The target is a plasmid stabilization system protein.

Target sequence: MKYKAIVRHEAENDLKEAFSWYEDKRKGLGYDFLLQIDAGIRFIERNPKIHPEEYKRTRKHLIKRFPYKIIYLVEQEKIIVLAVIHSRRSSKIIKKRIEIS

Starting minibinder sequence: DPDAEMVEILRENAGAPVFLGQLGIEIAEARGPLSEEQKERYLRVIRVQLRRVRRELSPEDVARFKAYVRRQVARILAQ

The predicted pose of the binder on its target:
Amino acid sequence: MKYKAIVRHEAENDLKEAFSWYEDKRKGLGYDFLLQIDAGIRFIERNPKIHPEEYKRTRKHLIKRFPYKIIYLVEQEKIIVLAVIHSRRSSKIIKKRIEIS
Amino acid sequence: DPDAEMVEILRENAGAPVFLGQLGIEIAEARGPLSEEQKERYLRVIRVQLRRVRRELSPEDVARFKAYVRRQVARILAQ
């Protein structure tokens, strides 16, 4: 069974904010961040249920090199990426995003 | 607008994480001219995404994505 990841607009905005922050730290670092997010999403597509369900059936995946996590749902043959946030932030901040999905 | 249509196709086919390449293009344009080092890193992201697109989209949509990327890269390199 092949899962496909869908990135919600709110998660796209998370990516834009993190990218900008890393580019302000060092030019080019934001692109390295996007590559790690891409690798993380591919891992999730191949292993959608490897992480336990937590708050409101969301799951989280820590990416390499950067202190960020991908918050996602598994629905049918799709993976819904709800947020990409700093690993120390509470998953509760996505409460409104879950209510939309 | 063919660029806007391609963005919608990419979003609807999220099983091809081509949106990260497109997102990188949008972010680069919003931040203004890129240094030569940033252009090199941006192109590396695009190459990774193109490999994934070839596996996930129809040949017709791959061709459309390549054309879209060509137009966006040309705009960025002309800065």

Every complex described here is a computer model, and every binding outcome is predicted from such models rather than measured.

## Mutant 1: Ile27Leu + Ala28Met

If Ile27Leu + Ala28Met is made, the binder is predicted to bind worse than the starting design, our baseline. In the binder's second helix, Ile27 rests against target Lys16 and Phe19, while Ala28 only grazes target Tyr31. The mutant has no reliable docked position, and this pair alone cannot show which mutation is responsible.

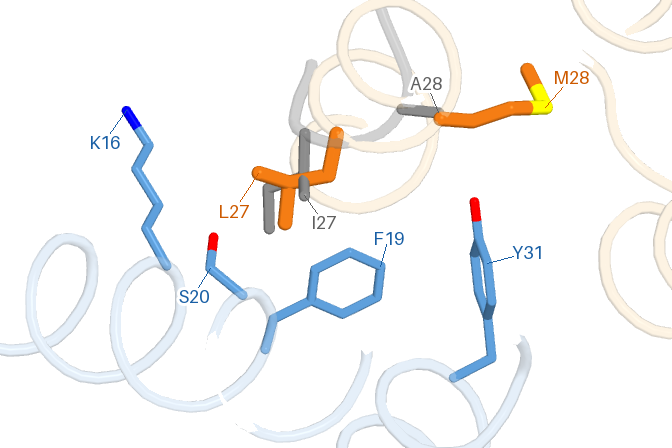
Ile27Leu + Ala28Met, with old side chains in gray, new ones in orange, and target Lys16, Phe19, Ser20 and Tyr31 in blue. The close-ups each come from a single predicted structure, whose polar contacts are dashed; only those that persist from model to model count as bonds in the text.

## Mutant 2: Phe19His + Glu26Ile

Under Phe19His + Glu26Ile, predicted affinity goes down. In the baseline's second helix, Phe19 lies against target Val7, and Glu26 forms a salt bridge with target Lys16. The mutant cannot be placed with confidence. A less hydrophobic ring, the missing charge or both could account for this.

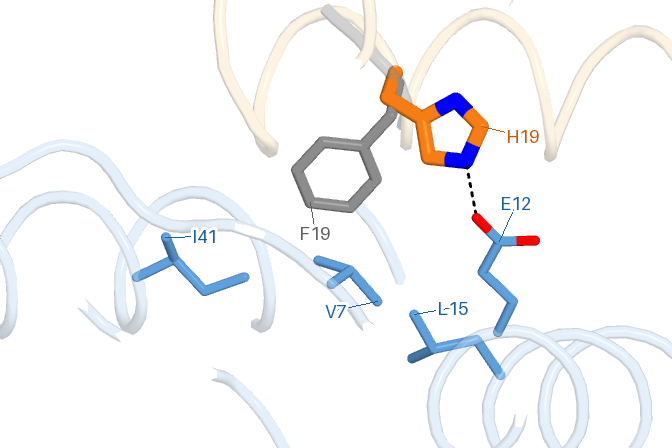
Phe19His beside target Val7, Glu12, Leu15 and Ile41.

## Mutant 3: Gly24Asn

Introduce Gly24Asn and what you get is a decline in predicted binding. Gly24, in the second helix, just brushes target Tyr31 and Leu34. Glycine has no side chain, so it may let the helix approach more closely than asparagine can, although the mutant's pose is too uncertain to confirm crowding.

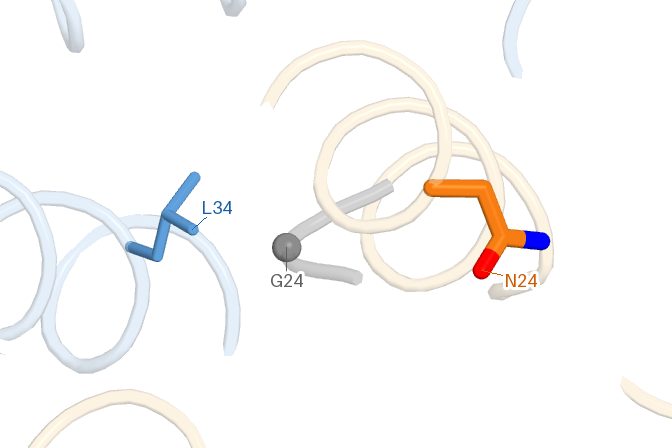
Gly24Asn laid onto the baseline pose, near target Leu34.

## Mutant 4: Leu20Asp

If Leu20Asp is made, the binder is expected to bind worse. Leu20, also in the second helix, packs against target Ile37 and Asp38. Aspartate would remove hydrophobic surface and put one negative charge beside another, which may be why no convincing complex emerges.

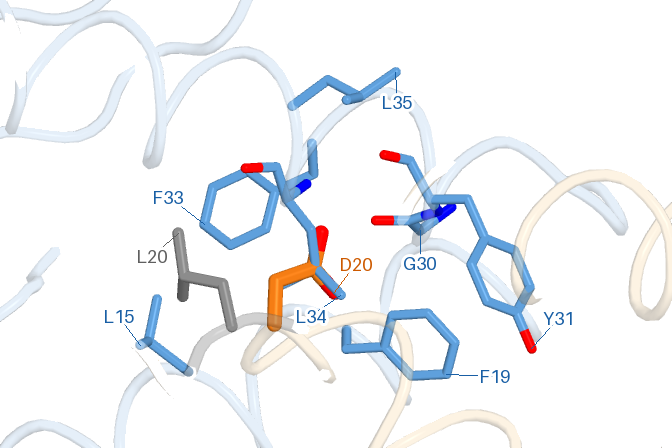
Leu20Asp laid onto the baseline pose, with target residues including Phe19, Tyr31, Leu34 and Leu35.

## Mutant 5: Gln38Arg

Under Gln38Arg, modeled affinity falls. From the third helix, Gln38 hydrogen-bonds to target Glu23 and leans on target Lys27. Arginine might seem a good partner for the glutamate, but the mutant finds no dependable pose. Its extra length, or its charge so near the lysine, may be the obstacle.

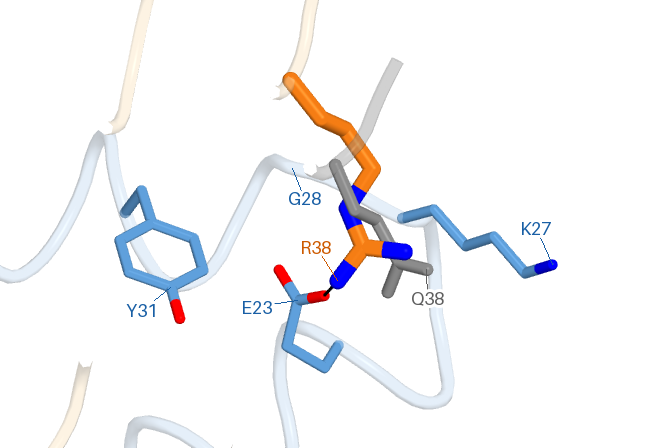
Gln38Arg with target Glu23, Lys27, Gly28 and Tyr31.

## Mutant 6: Arg41His

Introduce Arg41His and predicted binding declines. Arg41, in the third helix, lies across target Gly28 and Tyr31 and forms a salt bridge with target Asp32. Histidine is shorter and mostly uncharged, so it probably cannot do both jobs. Its own contacts remain unresolved.

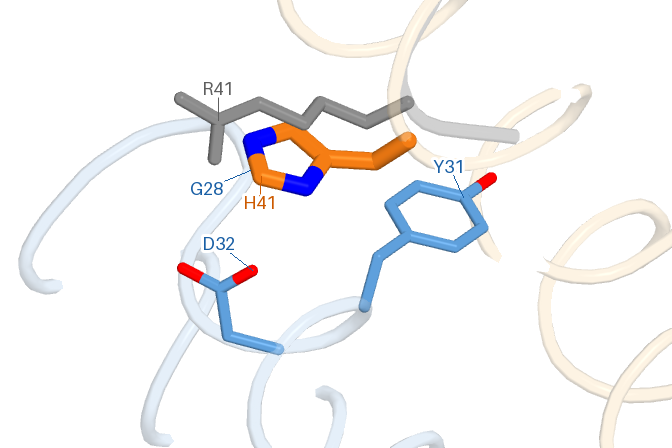
Arg41His with target Gly28, Tyr31 and Asp32.

## Mutant 7: Leu20Met + Gln38Ile

With Leu20Met + Gln38Ile, the binder is predicted to bind worse, and its placement becomes uncertain. Methionine keeps a hydrophobic side chain where Leu20 meets target Ile37 and Asp38. Isoleucine, however, cannot reproduce the hydrogen bond from Gln38 to target Glu23. That makes it the chemical suspect, though the pair does not isolate it.

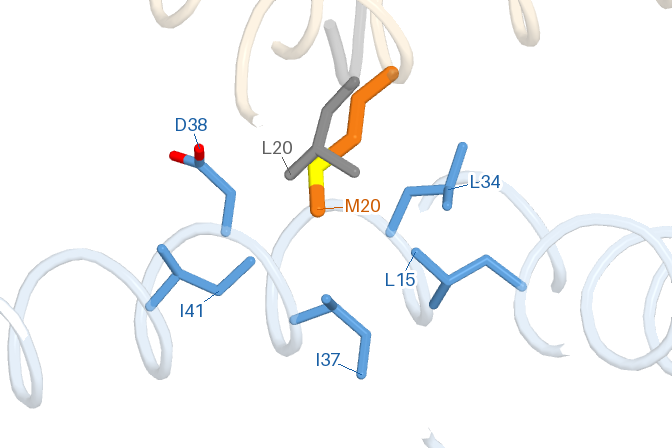
Leu20Met among target Leu15, Leu34, Ile37, Asp38 and Ile41.

## Mutant 8: Ile27Leu

Under Ile27Leu, predicted affinity goes up, and this mutant becomes the baseline. Leucine touches the same target residues, Lys16 and Phe19, but its different branching may let the binder settle differently. Binder Glu8 gains a hydrogen bond to target His9, and binder Glu56 a salt bridge to target Lys4. Meanwhile, binder Gln38, Val45 and Arg52 lose their links to target Glu23, Leu35 and Glu45, respectively. The result points to Ala28Met as the liability in mutant 1.

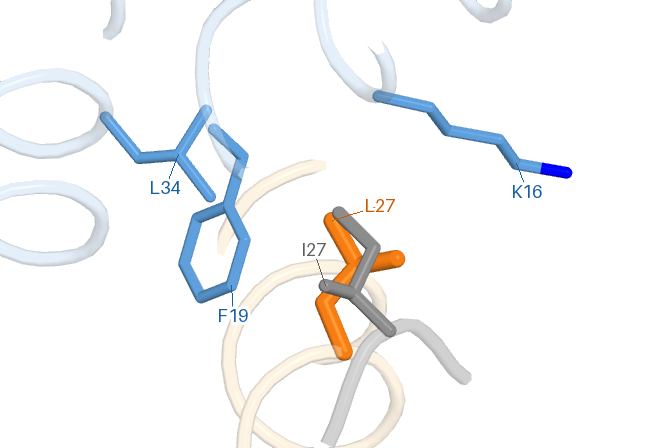
Ile27Leu with target Lys16, Phe19 and Leu34.

## Mutant 9: Gln49Leu

Introduce Gln49Leu and what you get is a steep decline in predicted binding. Gln49, in the third helix, has no consistent contact with the target in this baseline, and the mutant cannot be docked reliably. The contacts do not explain the loss.

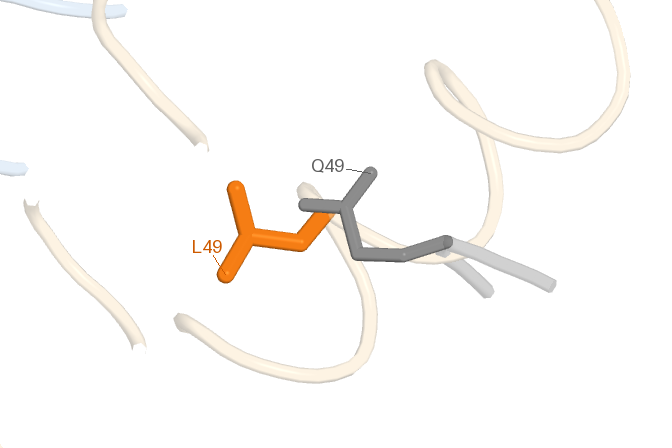
Gln49Leu, with no target residue near enough to be drawn.

## Mutant 10: Arg31Tyr

If Arg31Tyr is made, the binder is expected to bind far worse. Arg31, in the second helix, lies against target Phe19 and Glu23 and forms a salt bridge with target Asp24. Tyrosine offers packing surface but no positive charge. The mutant has no well-defined pose, suggesting that the charge pair helps anchor this helix.

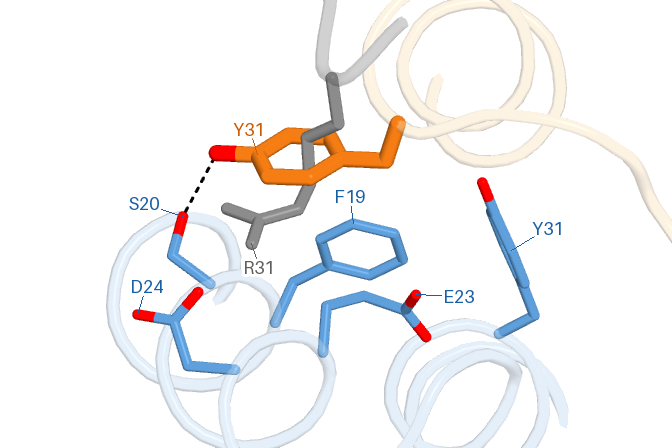
Arg31Tyr with target Phe19, Ser20, Glu23, Asp24 and Tyr31.

## Mutant 11: Tyr42Leu

Under Tyr42Leu, computed affinity rises sharply, giving a new baseline. At this third-helix position, both side chains pack against target Tyr31. Elsewhere, binder Phe19 now reaches target Leu15, and binder Gln38 regains its hydrogen bond to target Glu23. In exchange, the first helix loses contacts with target Val7 and His9, and binder Glu26 nears the like-charged target Glu12. A fully nonpolar side chain may sit better against the target's ring.

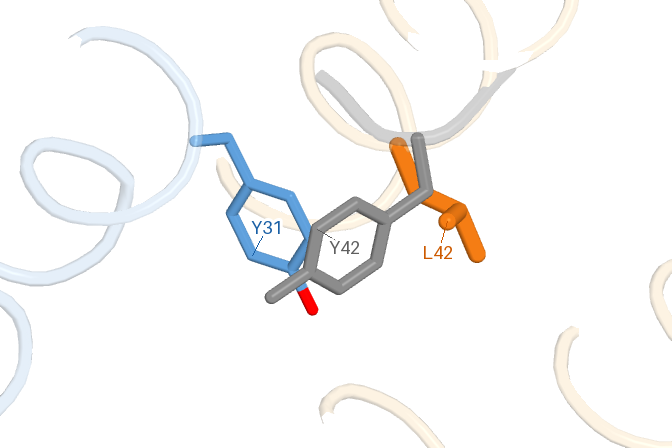
Tyr42Leu beside target Tyr31, with the previous binder laid onto the new pose.

## Mutant 12: Leu42Phe + Gln49Leu

Introduce Leu42Phe + Gln49Leu and predicted binding improves, so both join the baseline. Phe42 keeps the contact with target Tyr31, restoring a ring without tyrosine's hydroxyl. Gln49, which by now hydrogen-bonds to target Asp38, gives way to a leucine that packs against that residue. Binder Ala28 also settles against target Tyr31.

Gln49Leu alone is strongly unfavorable in mutant 9. Either its effect depends on the surrounding sequence or Phe42 outweighs it, and the pair cannot tell us which.

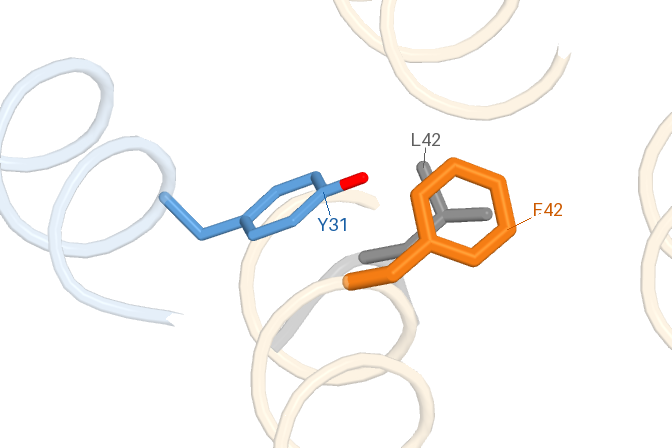
Leu42Phe beside target Tyr31.

## Mutant 13: Gln38Asp

If Gln38Asp is made, the binder is predicted to bind worse. Aspartate still touches target Lys27, but it loses target Tyr31 and replaces the hydrogen bond to target Glu23 with a likely repulsion. Binder Arg41 also stops packing against target Asp32. Together with mutants 5 and 7, this suggests a preference for a neutral, hydrogen-bonding side chain.

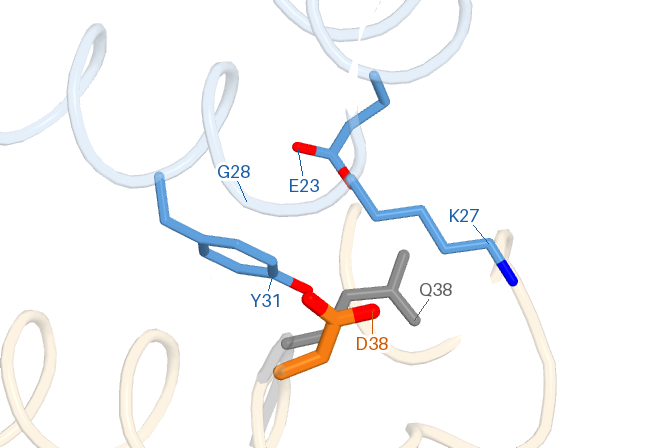
Gln38Asp with target Glu23, Lys27, Gly28 and Tyr31.

## Mutant 14: Leu20Met + Ala67Arg

Under Leu20Met + Ala67Arg, modeled affinity holds steady, and neither mutation is kept. Where Leu20 touches target Asp38, methionine also reaches target Leu34 and Ile37. Position 67, in the fourth helix, has no lasting target contact either way, while binder Arg55 moves near the like-charged target Arg42. More contacts need not mean stronger predicted binding.

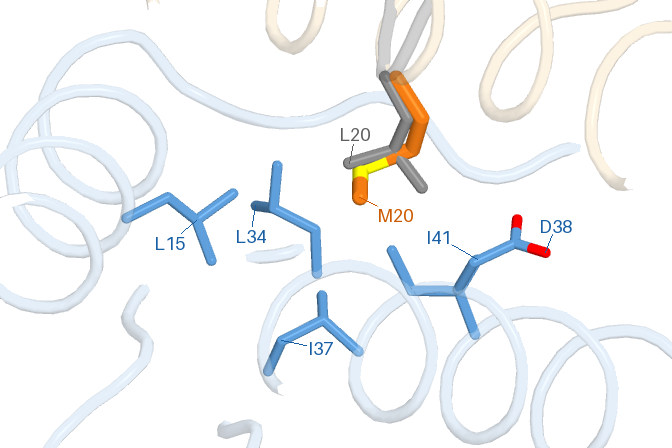
Leu20Met among target Leu15, Leu34, Ile37, Asp38 and Ile41.

## Mutant 15: Asn13Lys + Phe19Gln

Introduce Asn13Lys + Phe19Gln and you get an improvement in predicted binding, so both are carried forward. Position 13, in the first helix, keeps its backbone hydrogen bond to target Lys4. Gln19 gives up phenylalanine's contact with target Leu15 but still packs against target Val7, adding hydrogen bonds to that residue's backbone and to target Glu12.

Binder Ala16 now packs against target Ala5, and binder Glu26 no longer sits close to target Glu12. Satisfying the target's polar groups is a plausible explanation, but neither mutation is tested alone.

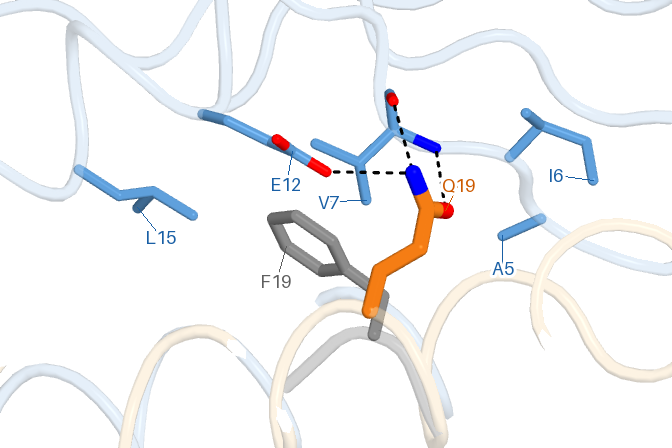
Phe19Gln with target Ala5, Ile6, Val7, Glu12 and Leu15.

## Mutant 16: Leu20Asp

If Leu20Asp is made on this baseline, the binder is expected to bind far worse. Leu20 still rests on target Asp38, and aspartate again leaves no trustworthy pose. The mutations adopted since mutant 4 do not offset the likely cost of placing two carboxylates together.

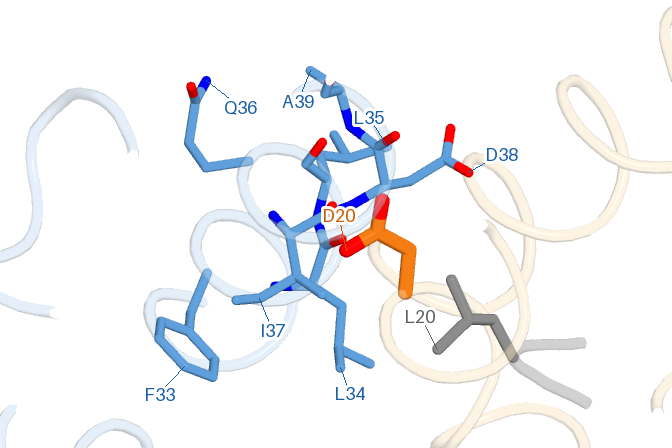
Leu20Asp laid onto the baseline pose, beside target residues Phe33 through Ala39.

## Mutant 17: Arg44Glu

Under Arg44Glu, predicted affinity is about the same, and the baseline keeps arginine. Arg44, in the third helix, packs against target Leu35, whereas glutamate only skims it. Tolerance of a charge reversal suggests that this position is peripheral.

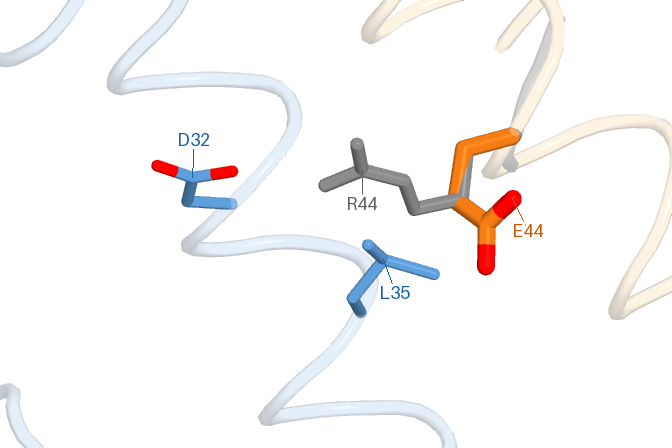
Arg44Glu near target Asp32 and Leu35.

## Mutant 18: Ala28Tyr + Val45Leu

Introduce Ala28Tyr + Val45Leu and computed binding declines. In the third helix, Leu45 adds target Leu34 to valine's contacts with target Tyr31 and Leu35. Tyr28 trades alanine's packing against target Tyr31 for a backbone hydrogen bond, while binder Arg31 and Gln38 lose their packing against target Glu23 and Tyr31, respectively. Crowding at position 28 would fit mutant 1 too, but Leu45 could share the blame.

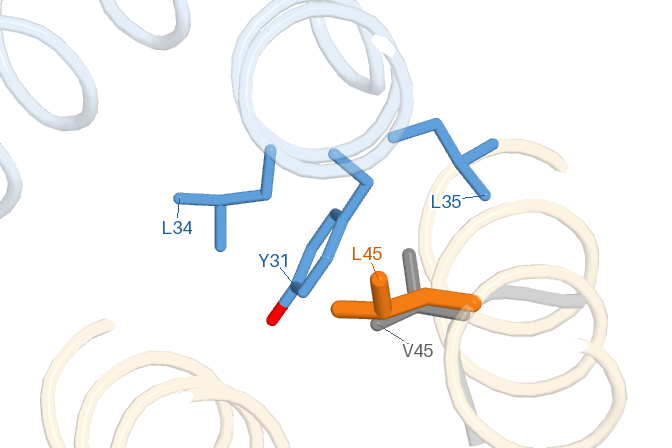
Val45Leu with target Tyr31, Leu34 and Leu35.

## Mutant 19: Leu27Lys + Leu49Pro

With Leu27Lys + Leu49Pro, the binder is predicted to bind far worse, and no credible complex forms in the model. Lysine would bring a positive charge to where Leu27 meets target Lys16 and Phe19. Proline, replacing the leucine against target Asp38, is likely to distort the third helix. Either could be enough.

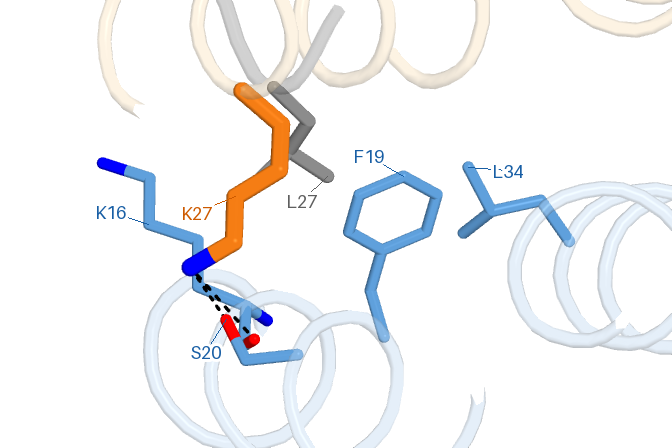
Leu27Lys with target Lys16, Phe19, Ser20 and Leu34.

## What the target wants from a binder

The best design is mutant 15, which is predicted to bind far better than the start. It carries Asn13Lys + Phe19Gln + Ile27Leu + Tyr42Phe + Gln49Leu.

Final sequence: DPDAEMVEILREKAGAPVQLGQLGIELAEARGPLSEEQKERFLRVIRVLLRRVRRELSPEDVARFKAYVRRQVARILAQ

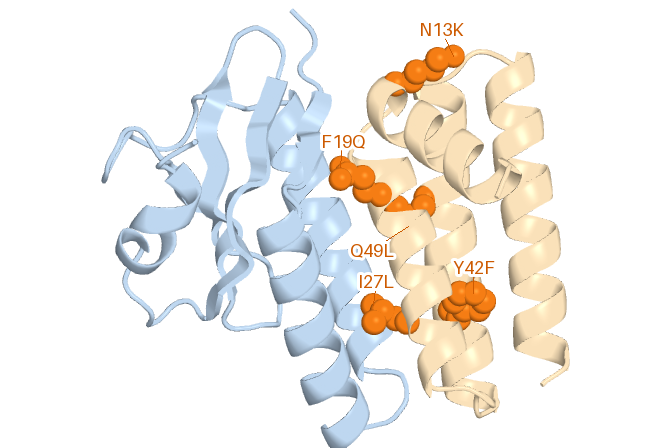
The final complex, with the target in pale blue, the binder in pale orange and side chains that differ from the start as orange spheres.

The predictions favor a nonpolar core on the binder's second and third helices. Leu23 and Leu27 cover target Leu15, Lys16 and Phe19. Binder Ala28, Phe42, Val45 and Val48 meet target Tyr31 and Leu35, with leucine also preferred to tyrosine at position 42. Binder Leu20 and Leu49 rest on target Asp38, although Leu49 is supported only alongside Phe42.

Around this core, the predictions favor matched polar partners. Binder Gln19 hydrogen-bonds to target Val7 and Glu12, and binder Gln38 to target Glu23. Binder Arg31 and Arg41 pair with target Asp24 and Asp32, while binder Arg52, never varied here, bridges to target Asp38 and Glu45.

The models argue against bulk at binder positions 24 and 28, aspartate at 20, either charge at 38, and replacing the arginines at 31 and 41. They also disfavor lysine at 27 combined with proline at 49.